The starting design is a nanobody with no well-defined position on its target, a DUF2187 domain-containing protein from Brevibacillus. All structures and binding changes described here are computational predictions, not observations.

Target sequence: MKKEIGQKVKVCTDLEFMDQMITSGTVGIIEGTQKGSNGLRDYVKVKVADIQMDIPAEDFENQFSYVTEQKDKNGKG

Starting design: QVQLQESGGGLVQPGGSLRLSCAASGFTDDDFYSYWVRQAPEKGLEWVSTINWDGSTTYYKDSVKGRFTVSRDNAKNTLYLQMNSLKPEDAAQYYCAKERSPFARPGGGIGGLDYRGQGTQVTVSS

This is the structural model for those sequences.
Amino acid sequence: MKKEIGQKVKVCTDLEFMDQMITSGTVGIIEGTQKGSNGLRDYVKVKVADIQMDIPAEDFENQFSYVTEQKDKNGKG
Amino acid sequence: QVQLQESGGGLVQPGGSLRLSCAASGFTDDDFYSYWVRQAPEKGLEWVSTINWDGSTTYYKDSVKGRFTVSRDNAKNTLYLQMNSLKPEDAAQYYCAKERSPFARPGGGIGGLDYRGQGTQVTVSS
Repeated sequence: MKKEIGQKVKVCTDLEFMDQMITSGTVGIIEGTQKGSNGLRDYVKVKVADIQMDIPAEDFENQFSYVTEQKDKNGKG
Repeated sequence: QVQLQESGGGLVQPGGSLRLSCAASGFTDDDFYSYWVRQAPEKGLEWVSTINWDGSTTYYKDSVKGRFTVSRDNAKNTLYLQMNSLKPEDAAQYYCAKERSPFARPGGGIGGLDYRGQGTQVTVSS
């Protein structure tokens, strides 16, 4: 999956970040990625509801979906 | 074994300053969000500040913005909270906490905290 700056994503489950609730379906934007070094995981930087979050890449894959058509499908499903 | 130990609390006058420290031990990497949270009498646990794993992004509760500064020193495995212009409303037991994922749970403003220390008391009075 591509993690490009400006790519729209949506939260797949209710997310409580700090003292804010972000409901499932809320659209966010990828603002960057960071490759991990020794001892650190890769991260995706996402902005959702004006909140910047650094999401571990493996959590991102499970908890966000892209707001776009998938490339390997003929416009279905 | 993993431990978090807060220190630096005490009694200060309104308008005063304190610097809290959180020493982490037993952690093998810095791959955690780090939190300052607090609890005052008759209130639940309240989020204060968050800093990401390398210190590049910081977050603050609106009521402490401009007065508190969170930072970290990964070489020393230590988290700091510089508290300036303290108010009586800031009096509380302060805890540091860590989590690997920032995702929340239902039921509160402080979800996903994997570890928390025993706290340090901040008292603001003349």

Residues are numbered sequentially along each chain, not by an antibody scheme. Every replacement is made in the binding loops (CDR1, CDR2 and CDR3) of the running best binder, and only improvements are carried forward.

Problem: How do F103R and I110T, both in CDR3, affect the starting design?

Solution: Computed binding goes down. Both trade hydrophobic side chains for polar ones, but neither design has a reliable position, so contacts cannot explain the decline.

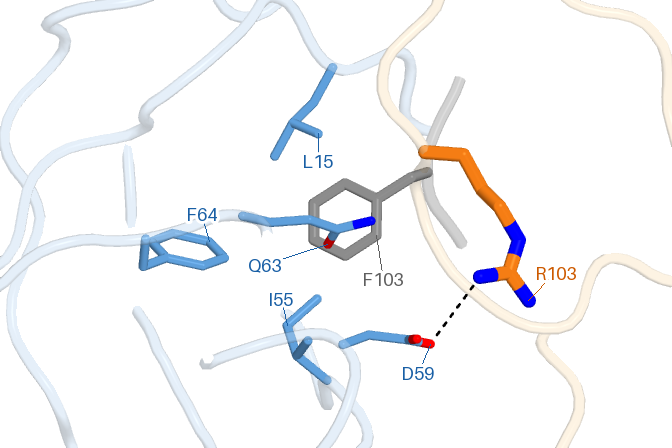
F103R, with the old side chain gray, the new one orange, and target residues including Leu15, Ile55 and Phe64 blue. Only one of the repeated predictions is pictured each time, with dashes for its possible hydrogen bonds; the discussion ignores those that don't recur across predictions.

Problem: What follows from D30S and S34M in CDR1, with P102L and R105P in CDR3?

Solution: The variant comes out behind in the prediction. Relocating a proline may reshape CDR3, although the binder's placement remains too uncertain to tell.

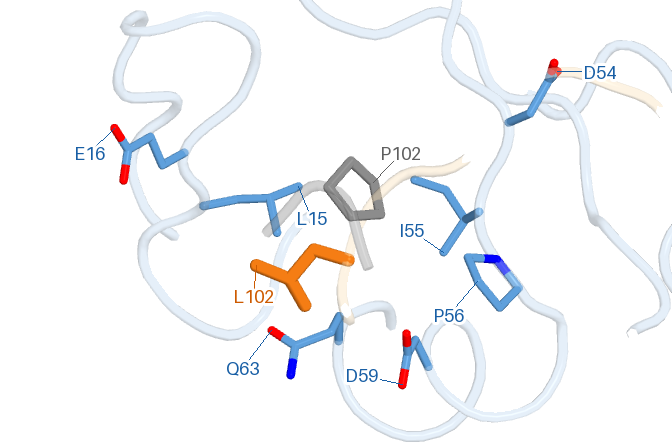
P102L, with target Leu15, Glu16 and Ile55.

Problem: How does a round of Y33F, Y59V, F103H and G107K, spanning all three loops, fare?

Solution: It gives a poorer predicted binder. Both tyrosine hydroxyls and a flexible glycine disappear, but no dependable interface shows which loss matters.

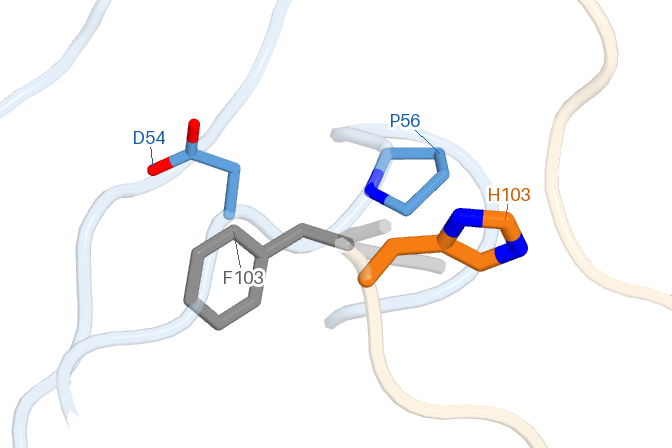
F103H, with target Asp54 and Pro56 and the old binder laid onto the new pose.

Problem: What about N52H in CDR2, with R100D, F103K and G108Y in CDR3?

Solution: This variant is predicted to bind worse, leaving the start as the running best. The charges of CDR3 are rearranged, and the binder still finds no definite site.

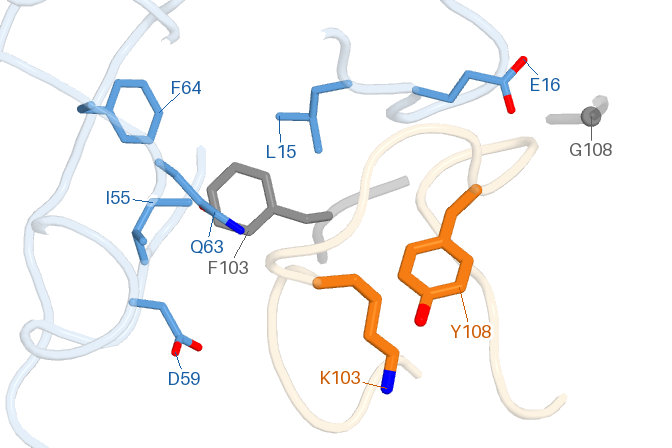
F103K and G108Y, with target Leu15, Glu16 and Asp59.

Problem: What do E99Q and G112R in CDR3 do?

Solution: Computed binding goes up, and both are kept. The binder now settles in a defined position, although its Gln99 only grazes target Phe17 and its Arg112 has no lasting partner. Removing a negative charge and adding a positive one may suit a site bearing Asp14, Glu16 and Asp19, but neither replacement is tested alone.

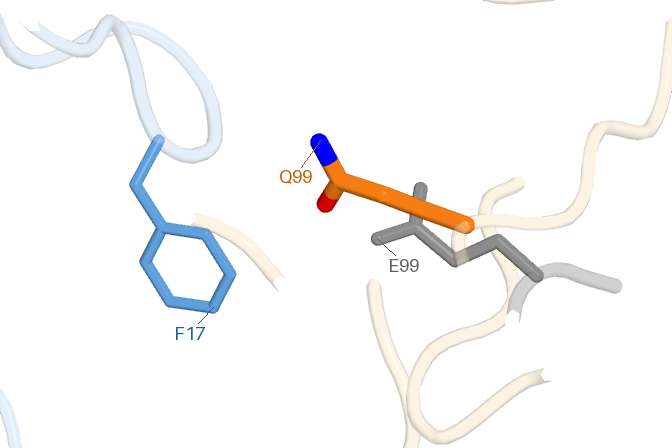
E99Q, with target Phe17.

Problem: Do D30E in CDR1 and G107A in CDR3 help or hurt?

Solution: They are expected to reduce affinity. In the running best, binder Asp30 forms a salt bridge with target Arg41, and binder Gly107 brushes target Asp14. A longer acid or stiffer loop may disturb this fit, and the variant's placement is uncertain.

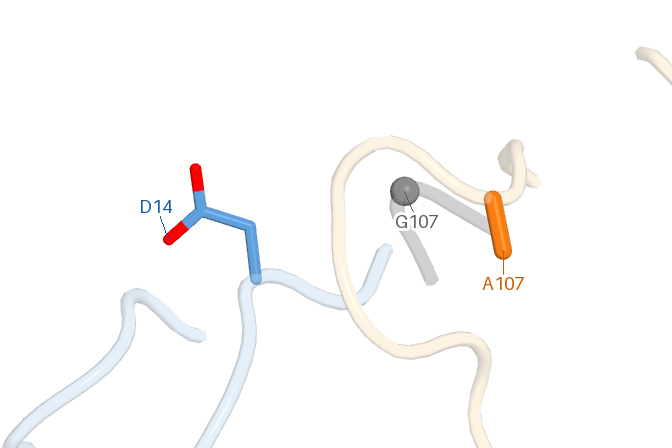
G107A, with target Asp14 and the variant laid onto the earlier pose.

Problem: Where do Y33L, Q99Y, P102V and F103Y leave the design?

Solution: It falls behind in the prediction, without a settled position. Before replacement, binder Tyr33 and Pro102 rest against target Phe17 and Met53, while binder Phe103 nestles among target Leu15, Met53, Ile55 and Phe64. Reshaping so much hydrophobic surface may spoil the match.

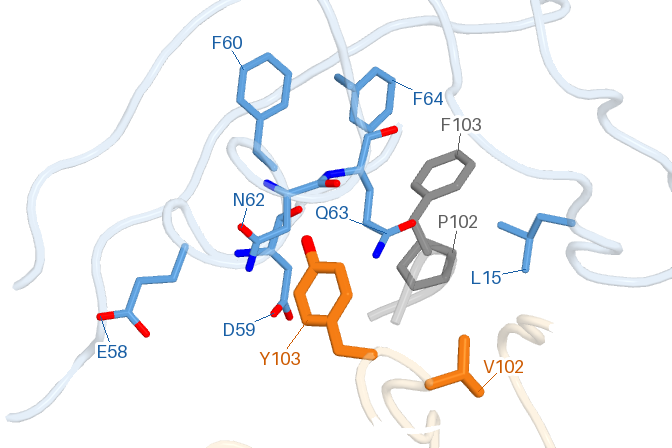
F103Y and P102V laid onto the earlier pose, with target Leu15, Gln63 and Phe64.

Problem: What results from Y33L, Y59F, P102M and G108V?

Solution: Computed binding drops sharply, and no clear interface remains. Binder Tyr33 and Tyr59 hydrogen-bond to the target backbone at Asp54 and Gln52, respectively. Leucine and phenylalanine side chains cannot do so, which plausibly contributes.

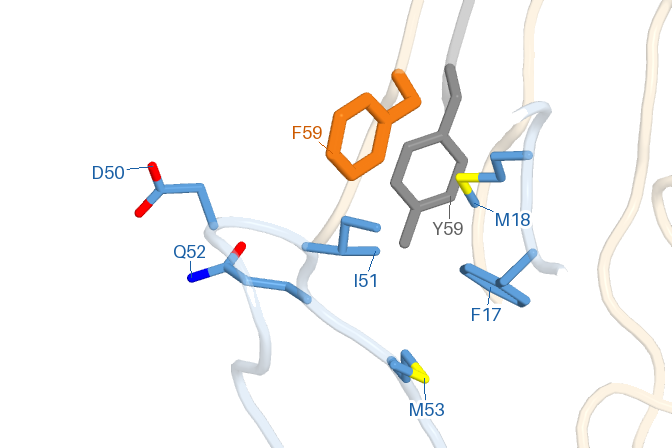
Y59F, with target Phe17, Met18 and Gln52.

Problem: How does the combination Y35V, S101R, F103L and G109L compare with the running best?

Solution: It is a poorer predicted binder, with no firm placement. Binder Tyr35 and Phe103 lie against target Phe17 and the patch around Leu15, which smaller side chains may cover less well. Added bulk at binder positions 101 and 109 could also interfere.

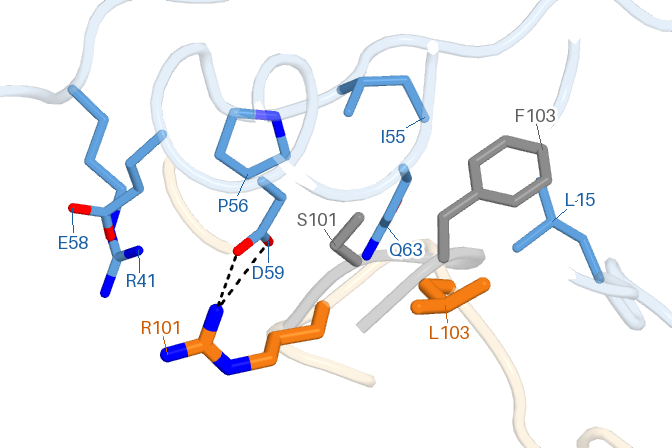
F103L and S101R, with target Leu15, Ile55 and Asp59.

Problem: What happens with D30I, W53F, P102L and F103M?

Solution: The variant comes out ahead in the prediction and becomes the running best, sitting differently on the target. Binder position 30 trades its salt bridge for packing against target Leu40, and the binder's ring at 53 moves from target Leu40 and Tyr43 to target Asp54. Binder Met103 meets target Thr13 instead of the hydrophobic patch.

Binder Leu102 covers target Leu15 and Phe17 and forms a backbone hydrogen bond with target Glu16. Unlike proline, leucine has a backbone NH, which may permit this pairing, though P102L also appears in an earlier losing round. Binder Tyr35 and Gln99 gain hydrogen bonds to the target backbone at Met18 and Glu16. The credit belongs to the whole set.

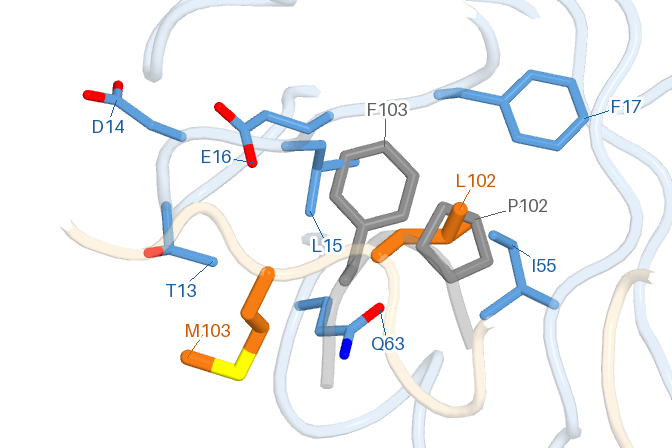
F103M and P102L, with target Thr13, Leu15, Glu16 and Phe17.

Problem: What is the effect of I30R, Y33F, Y35H and N52D?

Solution: The variant is predicted to bind far worse and cannot be placed reliably. It gives up the binder's Tyr33 and Tyr35 hydroxyls, likely anchors to the target backbone. Binder Asn52 hydrogen-bonds to target Asp54, which an aspartate might repel.

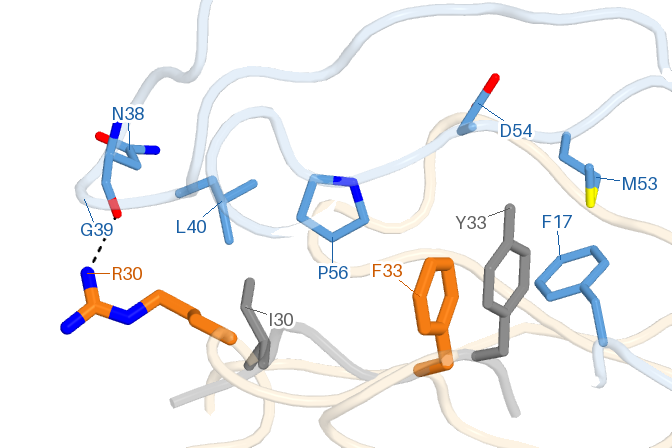
Y33F and I30R, with target Phe17, Leu40 and Asp54.

Problem: How do D54I and S56D in CDR2 fare alongside Q99Y and I110F?

Solution: They are expected to reduce affinity greatly, and the binder's position becomes unclear. Binder Gln99 hydrogen-bonds to the backbone of target Glu16, where tyrosine may not fit. The other replaced residues make only glancing contacts, which explain little.

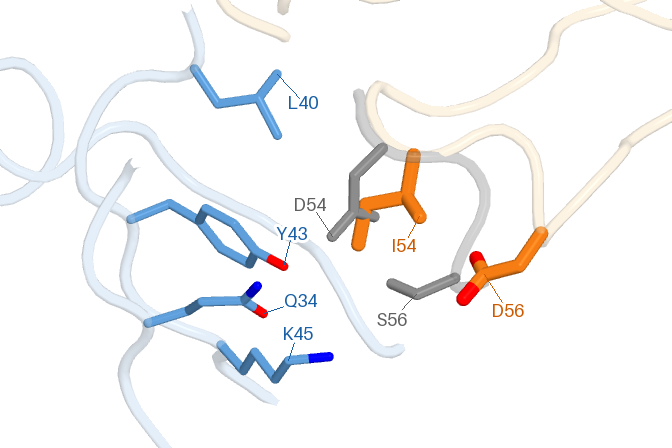
D54I and S56D, with target Leu40, Tyr43 and Lys45.

Problem: What comes of I30S, T57S, M103F and R105P?

Solution: The result is a much poorer predicted binder with no settled interface. Serine offers target Leu40 less hydrophobic surface than binder Ile30 does, while a rigid ring and a proline may distort CDR3 near target Thr13 and Glu16.

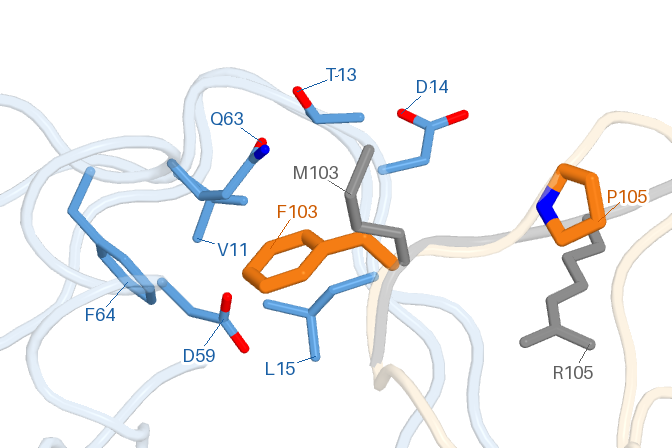
M103F and R105P, with target Thr13, Asp14 and Leu15.

Problem: Which way do Y33R, F53R and A104H move the prediction?

Solution: Computed binding falls steeply, and the placement is lost. Arginines replace rings that lie against target Phe17 and Asp54. Binder Ala104 pairs its backbone with target Asp14 and tucks against target Leu15, Glu16 and Met21, probably leaving little room for histidine.

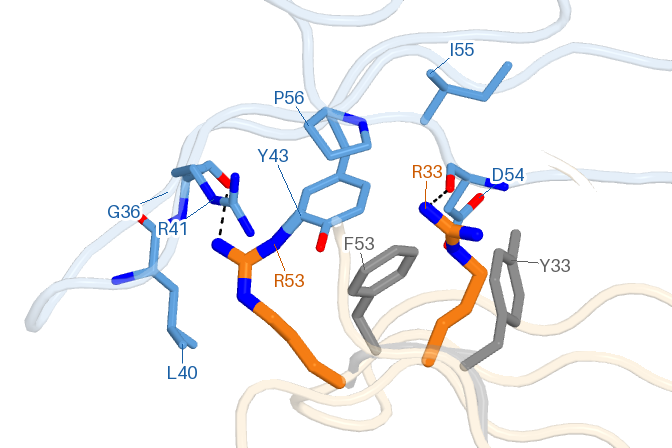
F53R and Y33R, with target Arg41, Tyr43 and Asp54.

Problem: What does a round of Y35T, N52P, L102I and G108E yield?

Solution: Predicted binding is about level, so the running best stands. The binder shifts, losing the hydrogen bonds at its positions 35, 52 and 102. New contacts may compensate: binder Ile102 lies against target Phe17 and Met18, and binder Ser56 hydrogen-bonds to target Asp54.

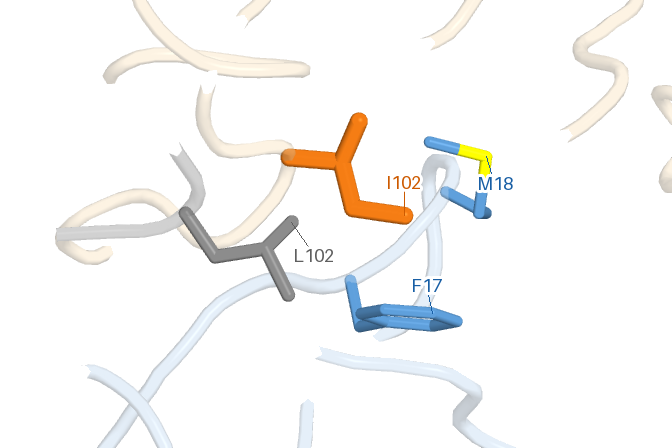
L102I, with target Phe17 and Met18 and the old binder laid onto the new pose.

Problem: How do D29F and F32Y in CDR1, with L113F in CDR3, turn out?

Solution: They are expected to enhance affinity and are carried forward. None of the old residues holds the target steadily, and of the new ones only Phe113 skims target Met18. The benefit may be indirect, since binder Ile30 gains contact with target Gly39 and binder Arg100 forms a salt bridge with target Glu58.

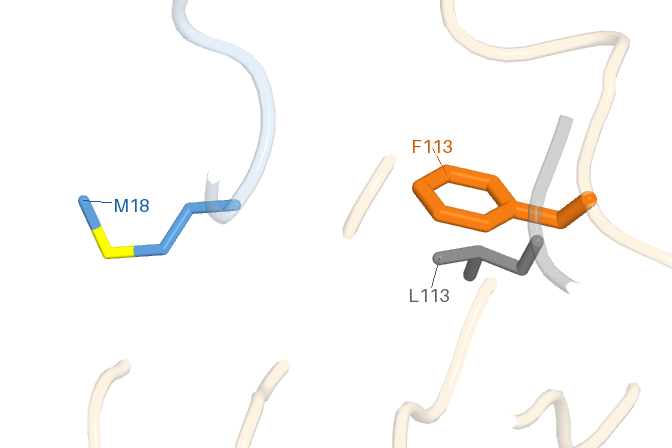
L113F, with target Met18.

Problem: What do Y33H, Y59Q and L102Y bring?

Solution: The variant comes out far behind in the prediction, its position unresolved. All three replaced residues press against target Phe17. Histidine and glutamine are probably too polar for that surface, and tyrosine may be too bulky at binder position 102.

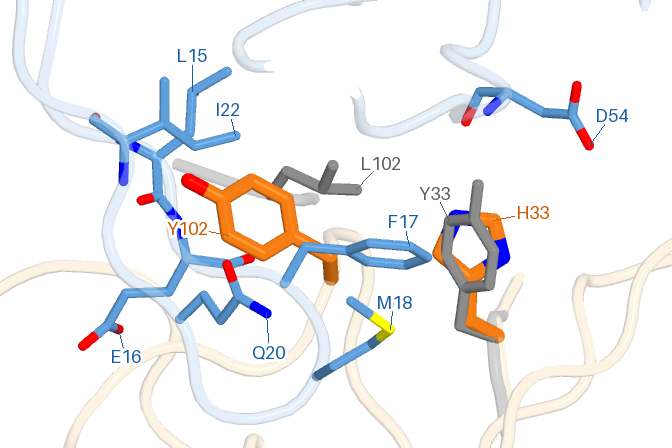
L102Y and Y33H laid onto the earlier pose, with target Leu15, Phe17 and Met18.

Problem: What happens when L102P and M103F restore two starting residues?

Solution: The design is predicted to bind far worse. Binder Pro102 contacts target Phe17 and Ile55 but lacks the backbone bond to target Glu16. Binder Phe103 merely brushes target Leu15 and Glu16, whereas methionine rests on target Thr13 and Gln63. Binder Tyr35 and Gln99 also lose their hydrogen bonds, suggesting that the Leu102 and Met103 pair supports the wider interface.

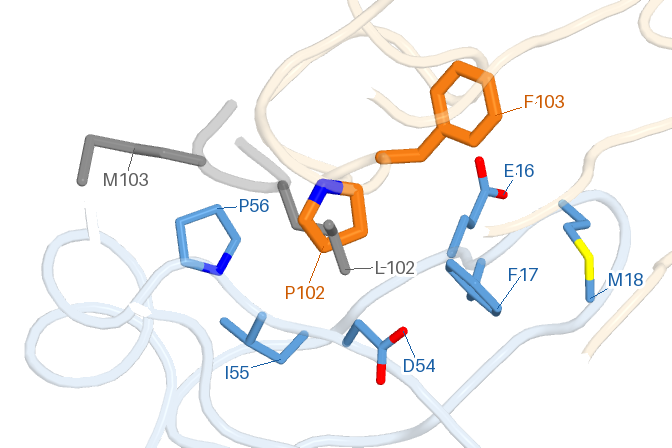
L102P and M103F, with target Glu16, Phe17 and Ile55 and the old binder laid onto the new pose.

The overall best combines D29F, D30I, F32Y, W53F, E99Q, P102L, F103M, G112R and L113F. It is predicted to bind far better than the start, with moderate confidence in its interface.

Final design: QVQLQESGGGLVQPGGSLRLSCAASGFTFIDYYSYWVRQAPEKGLEWVSTINFDGSTTYYKDSVKGRFTVSRDNAKNTLYLQMNSLKPEDAAQYYCAKQRSLMARPGGGIGRFDYRGQGTQVTVSS

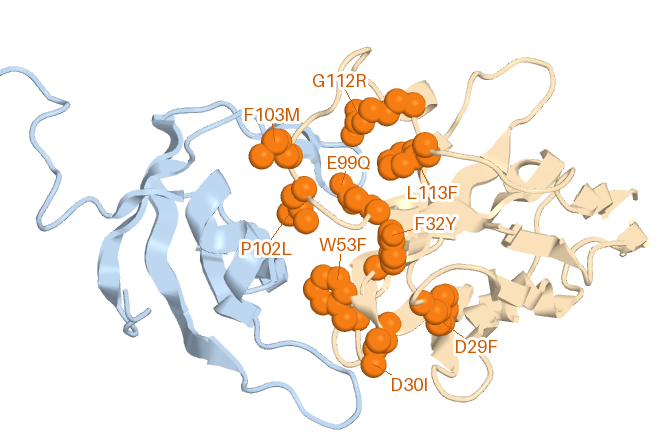
The final complex, with the target pale blue, the binder pale orange and side chains that differ from the start as orange spheres.

The predictions favor a binder that covers the target's hydrophobic Leu15, Phe17, Met18 and Met53 while hydrogen-bonding to the backbone nearby. Binder tyrosines at 33, 35 and 59 do both jobs, although Tyr35 can be given up in a shifted arrangement. In CDR3, the preferred pattern is neutral, polar Gln99, aliphatic Leu102 paired with flexible Met103, and small Ala104. Around this core, hydrophobic binder Ile30 meets target Leu40, binder Phe53 meets target Tyr43, and binder Asp31 and Arg100 complement the charges of target Arg41 and Glu58.

The predictions disfavor replacing binder Tyr33 or Tyr59, adding bulky rings at 99, 102 or 104, and restoring Pro102 with Phe103. Because every round changes several residues, these preferences are inferred from combinations.